# Design review: a nanobody against the toxin HicA

A helical tyrosine stands out at this site on the toxin HicA, meeting the starting nanobody through both hydrophobic contact and hydrogen bonding. Lysines flank it, and nearby strands present a mix of aliphatic and polar side chains.

Target sequence: MDKKEIINKLTNNNKNIKYSYFCNIIESFGFVCKRQRGSHRIYSRIGISELINIQNVNGEVKPYQVKQFLYLVNKYNLEE

Starting nanobody: DVQLVESGGGLVQPGGSLRLSCAASGDISNVITTGWYRQAPGKQRELVATIFKDGFIVYADSVKGRFTISRDNAKNTVYLQMNSLRPEDTAVYYCNALIILNDGSIRDYWGQGTLVTVSS

A model of the two together, with the target as the first chain:
Amino acid sequence: MDKKEIINKLTNNNKNIKYSYFCNIIESFGFVCKRQRGSHRIYSRIGISELINIQNVNGEVKPYQVKQFLYLVNKYNLEE
Amino acid sequence: DVQLVESGGGLVQPGGSLRLSCAASGDISNVITTGWYRQAPGKQRELVATIFKDGFIVYADSVKGRFTISRDNAKNTVYLQMNSLRPEDTAVYYCNALIILNDGSIRDYWGQGTLVTVSS
């Protein structure tokens, strides 16, 4: 699935997103897991000063975490 | 709209302490992150500390153990306690907040900055 399709899918539905699936998406956009503490992973990417915090809540991520990711994708034009 | 106002900067000797404050006004009901960045002359702006919506806190490696970020929700204020200051901490410190607006869009907001100078 290309990045544009992923972005469209997440934009249309940011609820009930599986944790492992979302982490794989973030990594496919060039983010690297810098730290994992308990249920949290902290991701960073070269050239982006903001960090992404992903919390595993019963196997899913919170909708605001999906929104934050999409915000960074748009701000930094990460879809290509 | 949202405004962020920093205060507490100044001149301090190496090894000293300062406490920065960031007062927020406006519609701040749905904050994703709030925190501090700094920019030294000739350098890029860098993250210092951030608090995420779920309360999780991250520090830059260069300040871990010396700086503490905290929030007073009653005052809509975020603090940065800076201890054991070094000349390398000299920078303009900016408050930042990432907020979900009522229309569902996301905006980041920046204060004007407060200068911290660490020098003998």

Residues are numbered sequentially along each chain, without an antibody numbering scheme. The binder's CDR3 loop meets that tyrosine, target Tyr71, along with target Lys67 and Lys75. CDR1 rests against target Tyr64 and Gln68, while CDR2 covers target His40, Ile42, Leu51 and Asn53.

All structures and outcomes here are computed predictions, and none has been checked by experiment. Each trial modifies the reference, the best design so far, and is compared with it.

## CDR2 and the target's strands

In trial 1, variant Phe52Leu has a far lower predicted affinity than the reference. Binder Phe52 lies against target Leu51 and Asn53, and with leucine there the binder cannot be placed reliably. Leucine is still hydrophobic, so the ring's broad, flat surface may be what is missed. Phe52 stays.

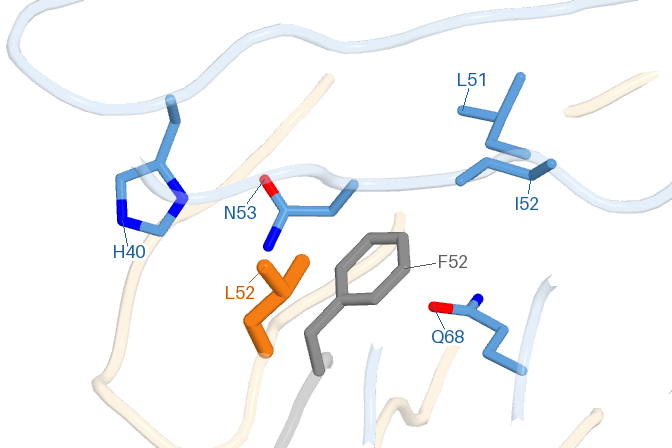
Phe52Leu, with the old side chain in gray, the new one in orange and target His40, Leu51, Ile52, Asn53 and Gln68 in blue. Throughout, dashed lines are the polar contacts of just the one model drawn; the text goes by what most predictions agree on, which may be fewer bonds.

Trial 2 changes the binder by Phe56Ser, and a large impairment of predicted binding follows. Binder Phe56 covers target His40, Ile42 and Asn53, whereas the serine variant has no dependable bound structure. A small hydroxyl side chain would probably leave much of that patch uncovered. The substitution is dropped.

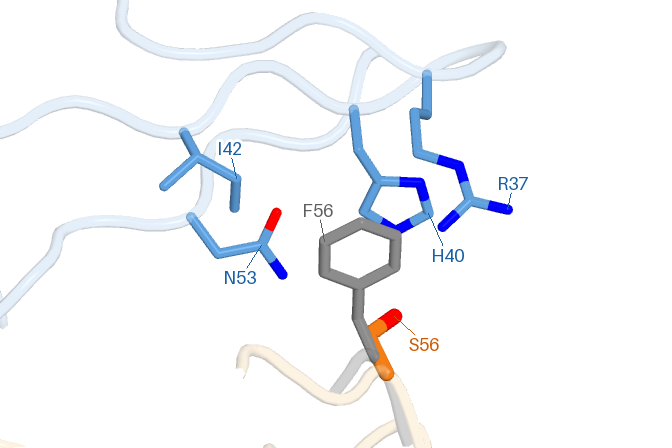
Phe56Ser laid onto the reference pose, with target Arg37, His40, Ile42 and Asn53.

Lys53Ile + Phe56Tyr + Gly104Tyr, trial 3, is a probable impairment, computed to be large. In the reference, binder Lys53 leans on target Tyr64, binder Phe56 covers the strands, and the backbone of CDR3 Gly104 hydrogen-bonds to target Lys67. The variant removes a charge and adds bulk, but its placement is uncertain and no one substitution can be blamed. None is kept.

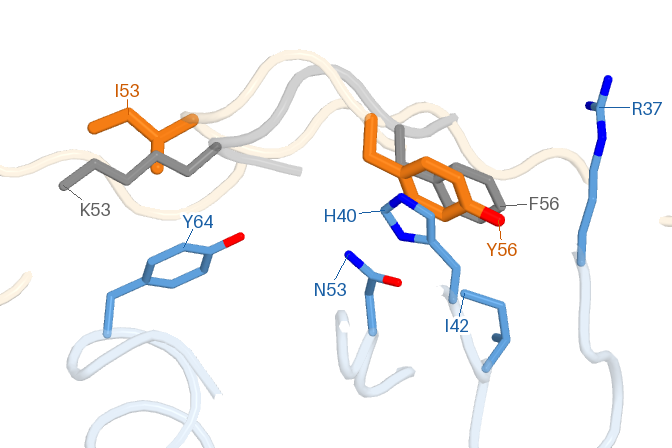
Phe56Tyr + Lys53Ile beside target Arg37, His40, Ile42, Asn53 and Tyr64.

## CDR3 beside target Lys75, and the other loops

With Asp108Asn in trial 4, the binder is expected to bind far less avidly. Binder Asp108 hydrogen-bonds to target Tyr71 and forms a salt bridge with target Lys75, although it also lies near the like charge of target Glu50. The amide has nearly the same shape, yet yields no trustworthy complex. This suggests that attraction to the lysine outweighs repulsion from the glutamate. Asp108 remains.

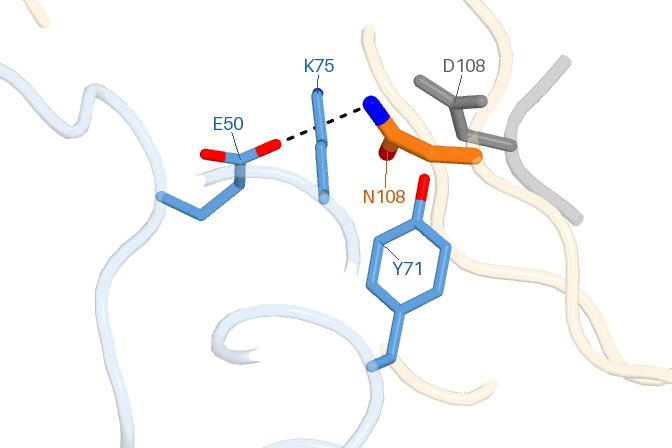
Asp108Asn beside target Glu50, Tyr71 and Lys75.

In trial 5, variant Thr33Val + Phe56Val + Asp108Gln has a far lower modelled affinity. CDR1 Thr33 only grazes target Gln68, while the other substitutions remove the ring over the strands and the charge facing target Lys75. Either loss would fit the earlier trials, but their effects cannot be separated and the new contacts are unresolved. The starting design is still the reference.

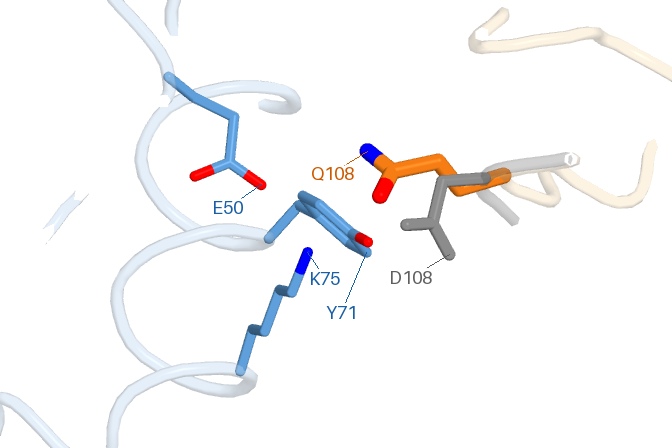
Asp108Gln laid onto the reference pose, with target Glu50, Tyr71 and Lys75.

Trial 6 changes the binder by Phe52Trp + Ile106Val + Asp108Glu, and a large enhancement of predicted binding follows. Binder Trp52 keeps contact with target Leu51 and Asn53, extends to target Ile52 and hydrogen-bonds to target Gln68. Its indole offers a larger face and an NH donor that phenylalanine lacks.

In CDR3, Val106 meets target Lys67 and Tyr71 as isoleucine does. The longer Glu108 preserves the aspartate's polar interactions and also lies against target Tyr71. Elsewhere, binder Asp54 gains a hydrogen bond to target Tyr64. The trial cannot apportion the credit, and all three substitutions enter the new reference.

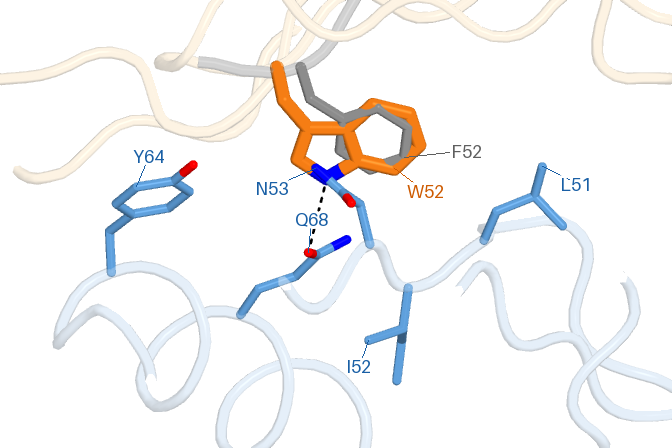
Phe52Trp beside target Leu51, Ile52, Asn53, Tyr64 and Gln68.

## Around target Tyr64 and Lys67

Lys53Arg, trial 7, is a probable impairment, and a severe one in the prediction. Binder Lys53 rests against target Tyr64, but the arginine variant finds no convincing bound position. Since the charge is conserved, the bulkier, flat guanidinium group may be the difficulty. Lysine is retained.

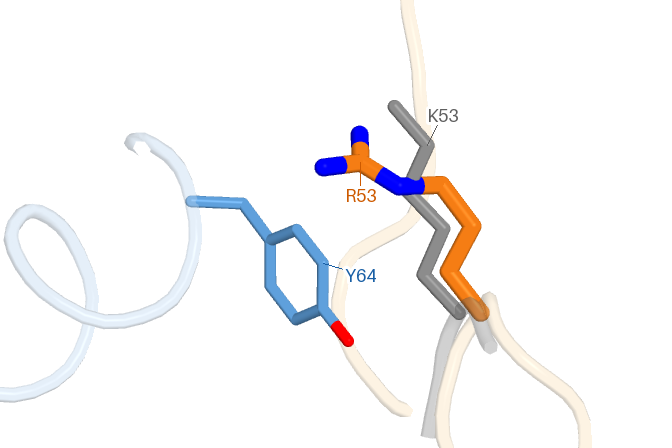
Lys53Arg laid onto the reference pose, with target Tyr64.

With Ile28Thr in trial 8, the binder is predicted to hold the target far less avidly. CDR1 Ile28 has no consistent contact with HicA and the variant's placement is unclear, so contacts do not explain the result. The isoleucine might support the loop's shape, and it stays.

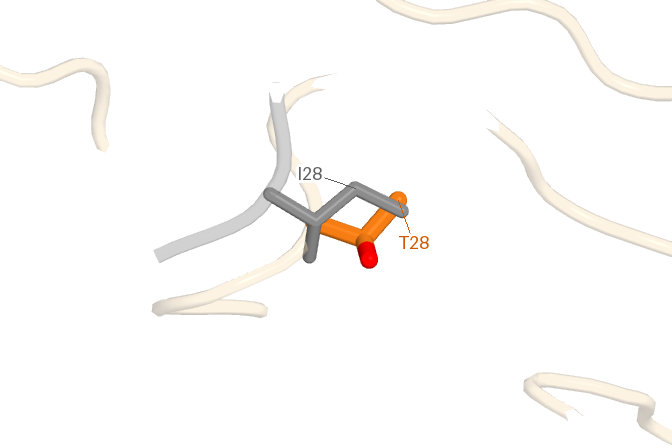
Ile28Thr laid onto the reference pose, with no target residue close enough to draw.

In trial 9, variant Gly104Asp has a higher predicted affinity than the reference. CDR3 Asp104 keeps the glycine's backbone hydrogen bond to target Lys67 and adds a salt bridge to the same residue. The new charge pair appears to outweigh the loss of the hydrogen bond between binder Asp54 and target Tyr64. This variant becomes the reference.

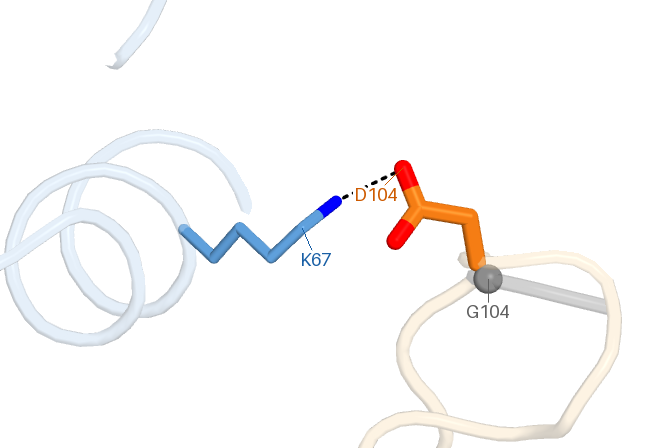
Gly104Asp beside target Lys67.

Trial 10 changes the binder by Asp54Tyr, and computed binding is greatly impaired. CDR2 Asp54 hydrogen-bonds to target His40 in the reference, while the tyrosine variant gives no reliable arrangement. A large ring may be unable to replace a short carboxylate in this polar spot. Asp54 is kept.

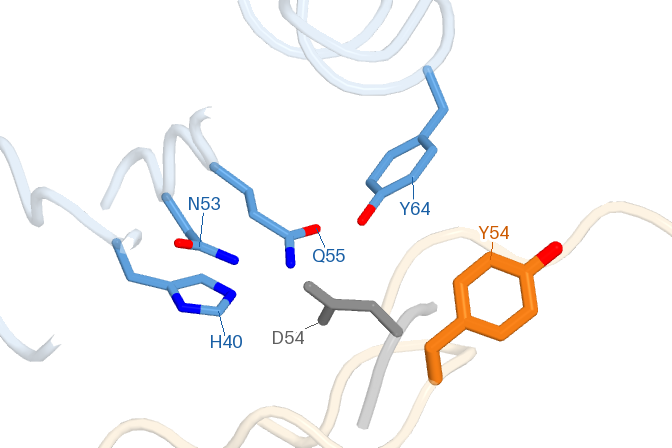
Asp54Tyr laid onto the reference pose, with target His40, Asn53, Gln55 and Tyr64.

## Hydrophobic contacts along the helix

Leu98Thr, trial 11, is modelled as a probable impairment. CDR3 Leu98 touches target Gln68 and Tyr71, whereas threonine reaches only the tyrosine. The shorter, more polar side chain presumably covers less of the helix, and it is not adopted.

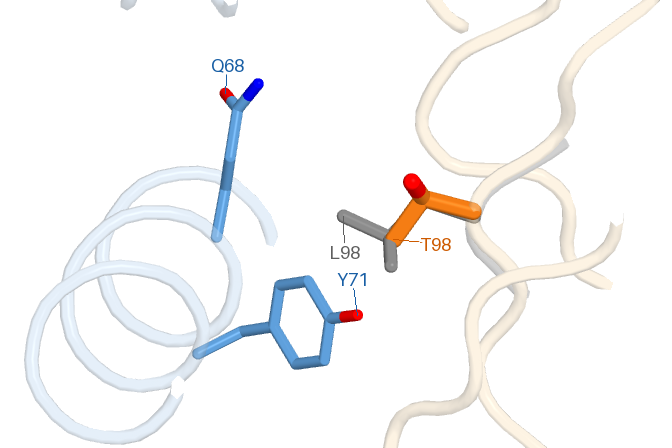
Leu98Thr beside target Gln68 and Tyr71.

With Ile32Tyr in trial 12, the binder is expected to bind much less avidly. CDR1 Ile32 sits against target Tyr64 and Gln68. The new ring keeps the former but trades the latter for target Lys67. Meanwhile, binder Ile100 and Val106 lose contact with that lysine, and binder Asp104 loses its backbone hydrogen bond to it. The ring seems to displace CDR3 from its partner, so a local gain can cost contacts in another loop. Ile32 stays.

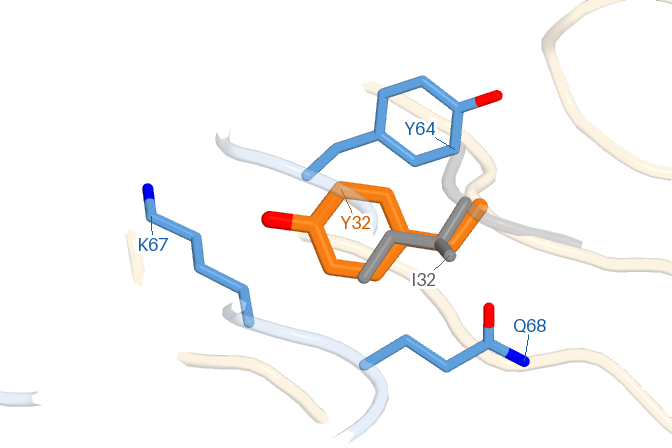
Ile32Tyr beside target Tyr64, Lys67 and Gln68.

In trial 13, variant Val106Ile has a lower computed affinity. Both side chains meet target Lys67 and Tyr71, so the contacts alone do not explain the difference, though the extra carbon may crowd the fit. This reversion isolates one part of trial 6 and favors valine in the present background. Val106 is retained.

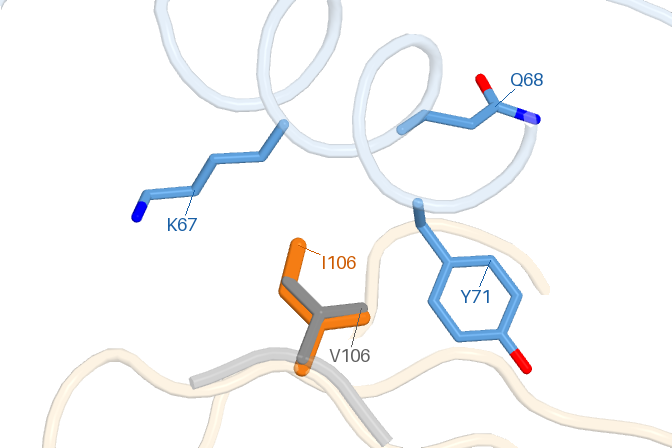
Val106Ile beside target Lys67, Gln68 and Tyr71.

## CDR2 from target His40 to Leu51

Trial 14 changes the binder by Lys53Arg + Asp54Phe + Val106Phe, and predicted binding falls sharply. Larger side chains replace those facing target Tyr64, His40 and the Lys67 and Tyr71 pair, respectively, and no credible complex emerges. Lys53Arg is already damaging alone in trial 7, so little can be concluded about either phenylalanine. The set is discarded.

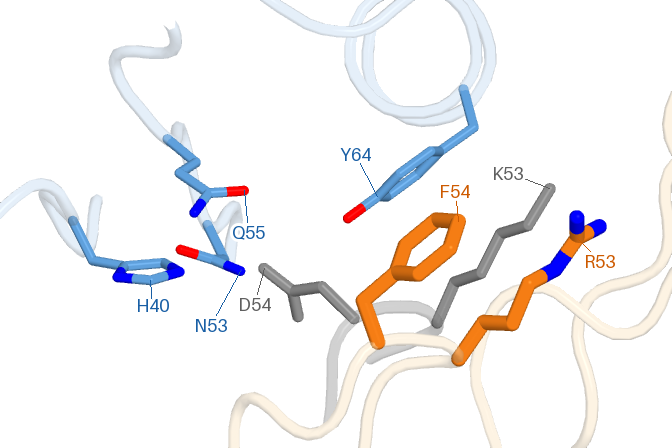
Asp54Phe + Lys53Arg laid onto the reference pose, with target His40, Asn53, Gln55 and Tyr64.

Phe56Asn + Val58Ile + Val106Leu, trial 15, is a probable impairment, predicted to be large. Binder Asn56 still touches target His40 and Asn53 and adds a hydrogen bond to the latter, and binder Ile58 still touches target Leu51. Both positions, however, lose target Ile42. Binder Leu106 keeps the valine's partners.

Elsewhere, binder Trp52 exchanges target Ile52 for Ile42, and binder Asp54 gains a hydrogen bond to target Asn53. Binder Ile32 loses target Gln68, and framework Leu47 loses target Leu51. The added hydrogen bonds apparently fail to repay the disturbed packing, though the cause is not isolated. The reference stands.

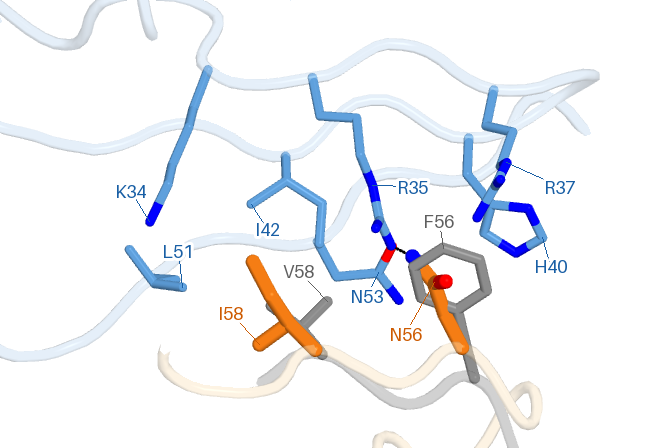
Phe56Asn + Val58Ile among target residues including Arg35, His40, Ile42, Leu51 and Asn53.

With Val58Ala in trial 16, the binder may well bind more avidly, according to the prediction. Binder Val58 rests against target Ile42 and Leu51, while alanine only brushes target Arg35 and Leu51. Reduced contact does not itself explain a gain, but a smaller side chain may let the neighboring rings settle better. Ala58 joins the reference.

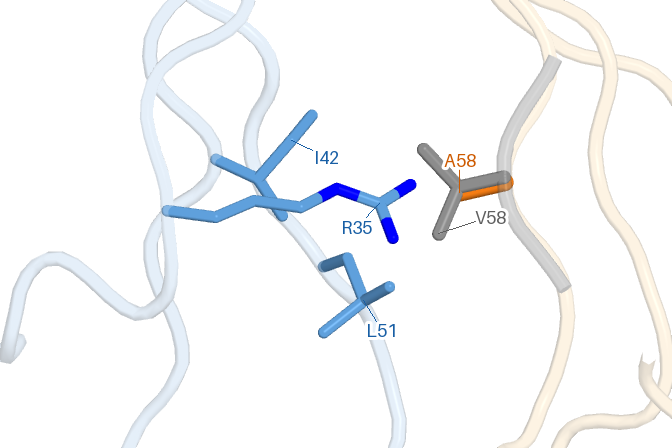
Val58Ala beside target Arg35, Ile42 and Leu51.

## Polar partners on the helix

In trial 17, variant Glu108Lys has a far lower predicted affinity. Binder Glu108 engages target Tyr71 and Lys75, whereas the variant docks differently, with its new lysine hydrogen-bonded to target Asn24. Nearby target Glu50 does not become its partner. Repulsion from target Lys75 plausibly disfavors the original arrangement. Glu108 stays.

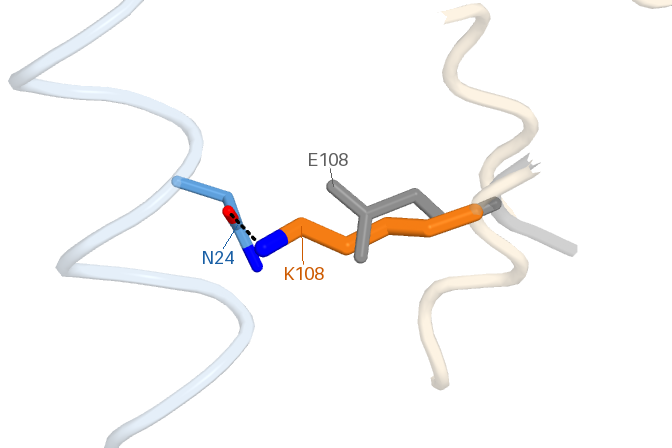
Glu108Lys beside target Asn24, with the old binder laid onto the new pose.

Trial 18 changes the binder by Thr33Leu, with essentially no net effect on modelled binding. CDR1 Thr33 skims target Gln68, and leucine makes fuller contact, but binder Ile32 loses its own contact with that glutamine. Binder Asp54 also gains a hydrogen bond to target Asn53. One neighbor seems largely to take over from the other, and the reference keeps Thr33.

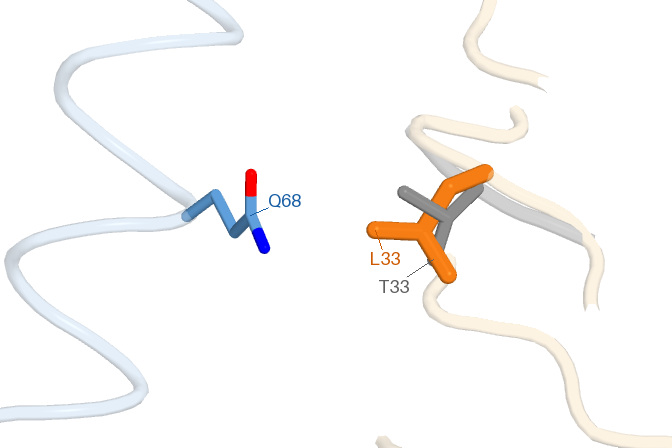
Thr33Leu beside target Gln68.

Asp54Asn + Phe56Leu + Glu108Trp, trial 19, is computed as a probable and large impairment. The binder gives up the carboxylates facing target His40 and Lys75, as well as a ring over the strands, and it can no longer be positioned with confidence. The result agrees with earlier losses at these positions without identifying a main cause. None of the substitutions is carried forward.

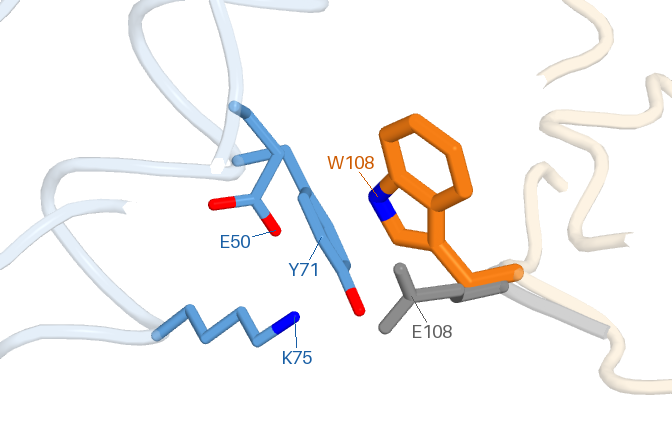
Glu108Trp laid onto the reference pose, with target Glu50, Tyr71 and Lys75.

## The whole interface

The best design is the variant from trial 16, which differs from the start by Phe52Trp + Val58Ala + Gly104Asp + Ile106Val + Asp108Glu. Its predicted binding is far better than the starting nanobody's, and its interface is modelled with confidence.

Final nanobody: DVQLVESGGGLVQPGGSLRLSCAASGDISNVITTGWYRQAPGKQRELVATIWKDGFIAYADSVKGRFTISRDNAKNTVYLQMNSLRPEDTAVYYCNALIILNDDSVREYWGQGTLVTVSS

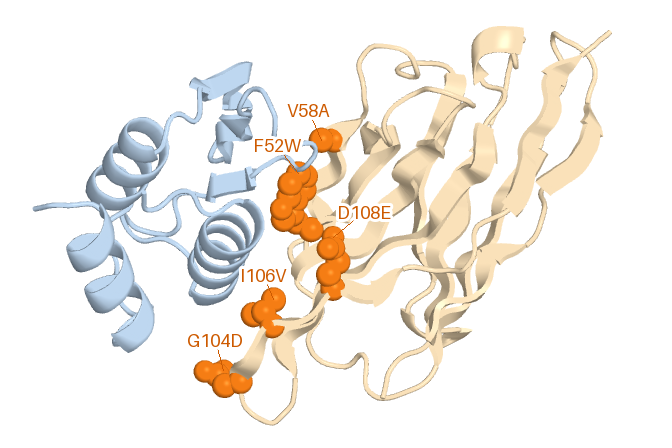
The final complex, with HicA in pale blue, the binder in pale orange and the side chains that differ from the start as orange spheres.

Over the target's strands, the predictions favor aromatic side chains at binder positions 52 and 56. Trp52 spans target Ile42, Leu51, Ile52 and Asn53 and hydrogen-bonds to target Gln68, while Phe56 covers target His40, Ile42 and Asn53. The preferred companions in CDR2 are a small Ala58, Asp54 facing target His40, and Lys53 against target Tyr64.

Along the helix, they favor acidic residues opposite the lysines: binder Asp104 for target Lys67, and binder Glu108 for target Lys75 and Tyr71. Aliphatic side chains of closely matched size complete this face, namely binder Ile32, Leu98 and Val106, with Ile100 also touching target Lys67.

The predictions argue against removing either CDR2 ring, neutralizing or reversing the charge at binder position 108, and adding bulk at 32, 53, 54 or 106. They also disfavor threonine in place of binder Leu98 or Ile28, even though Ile28 has no steady partner on HicA.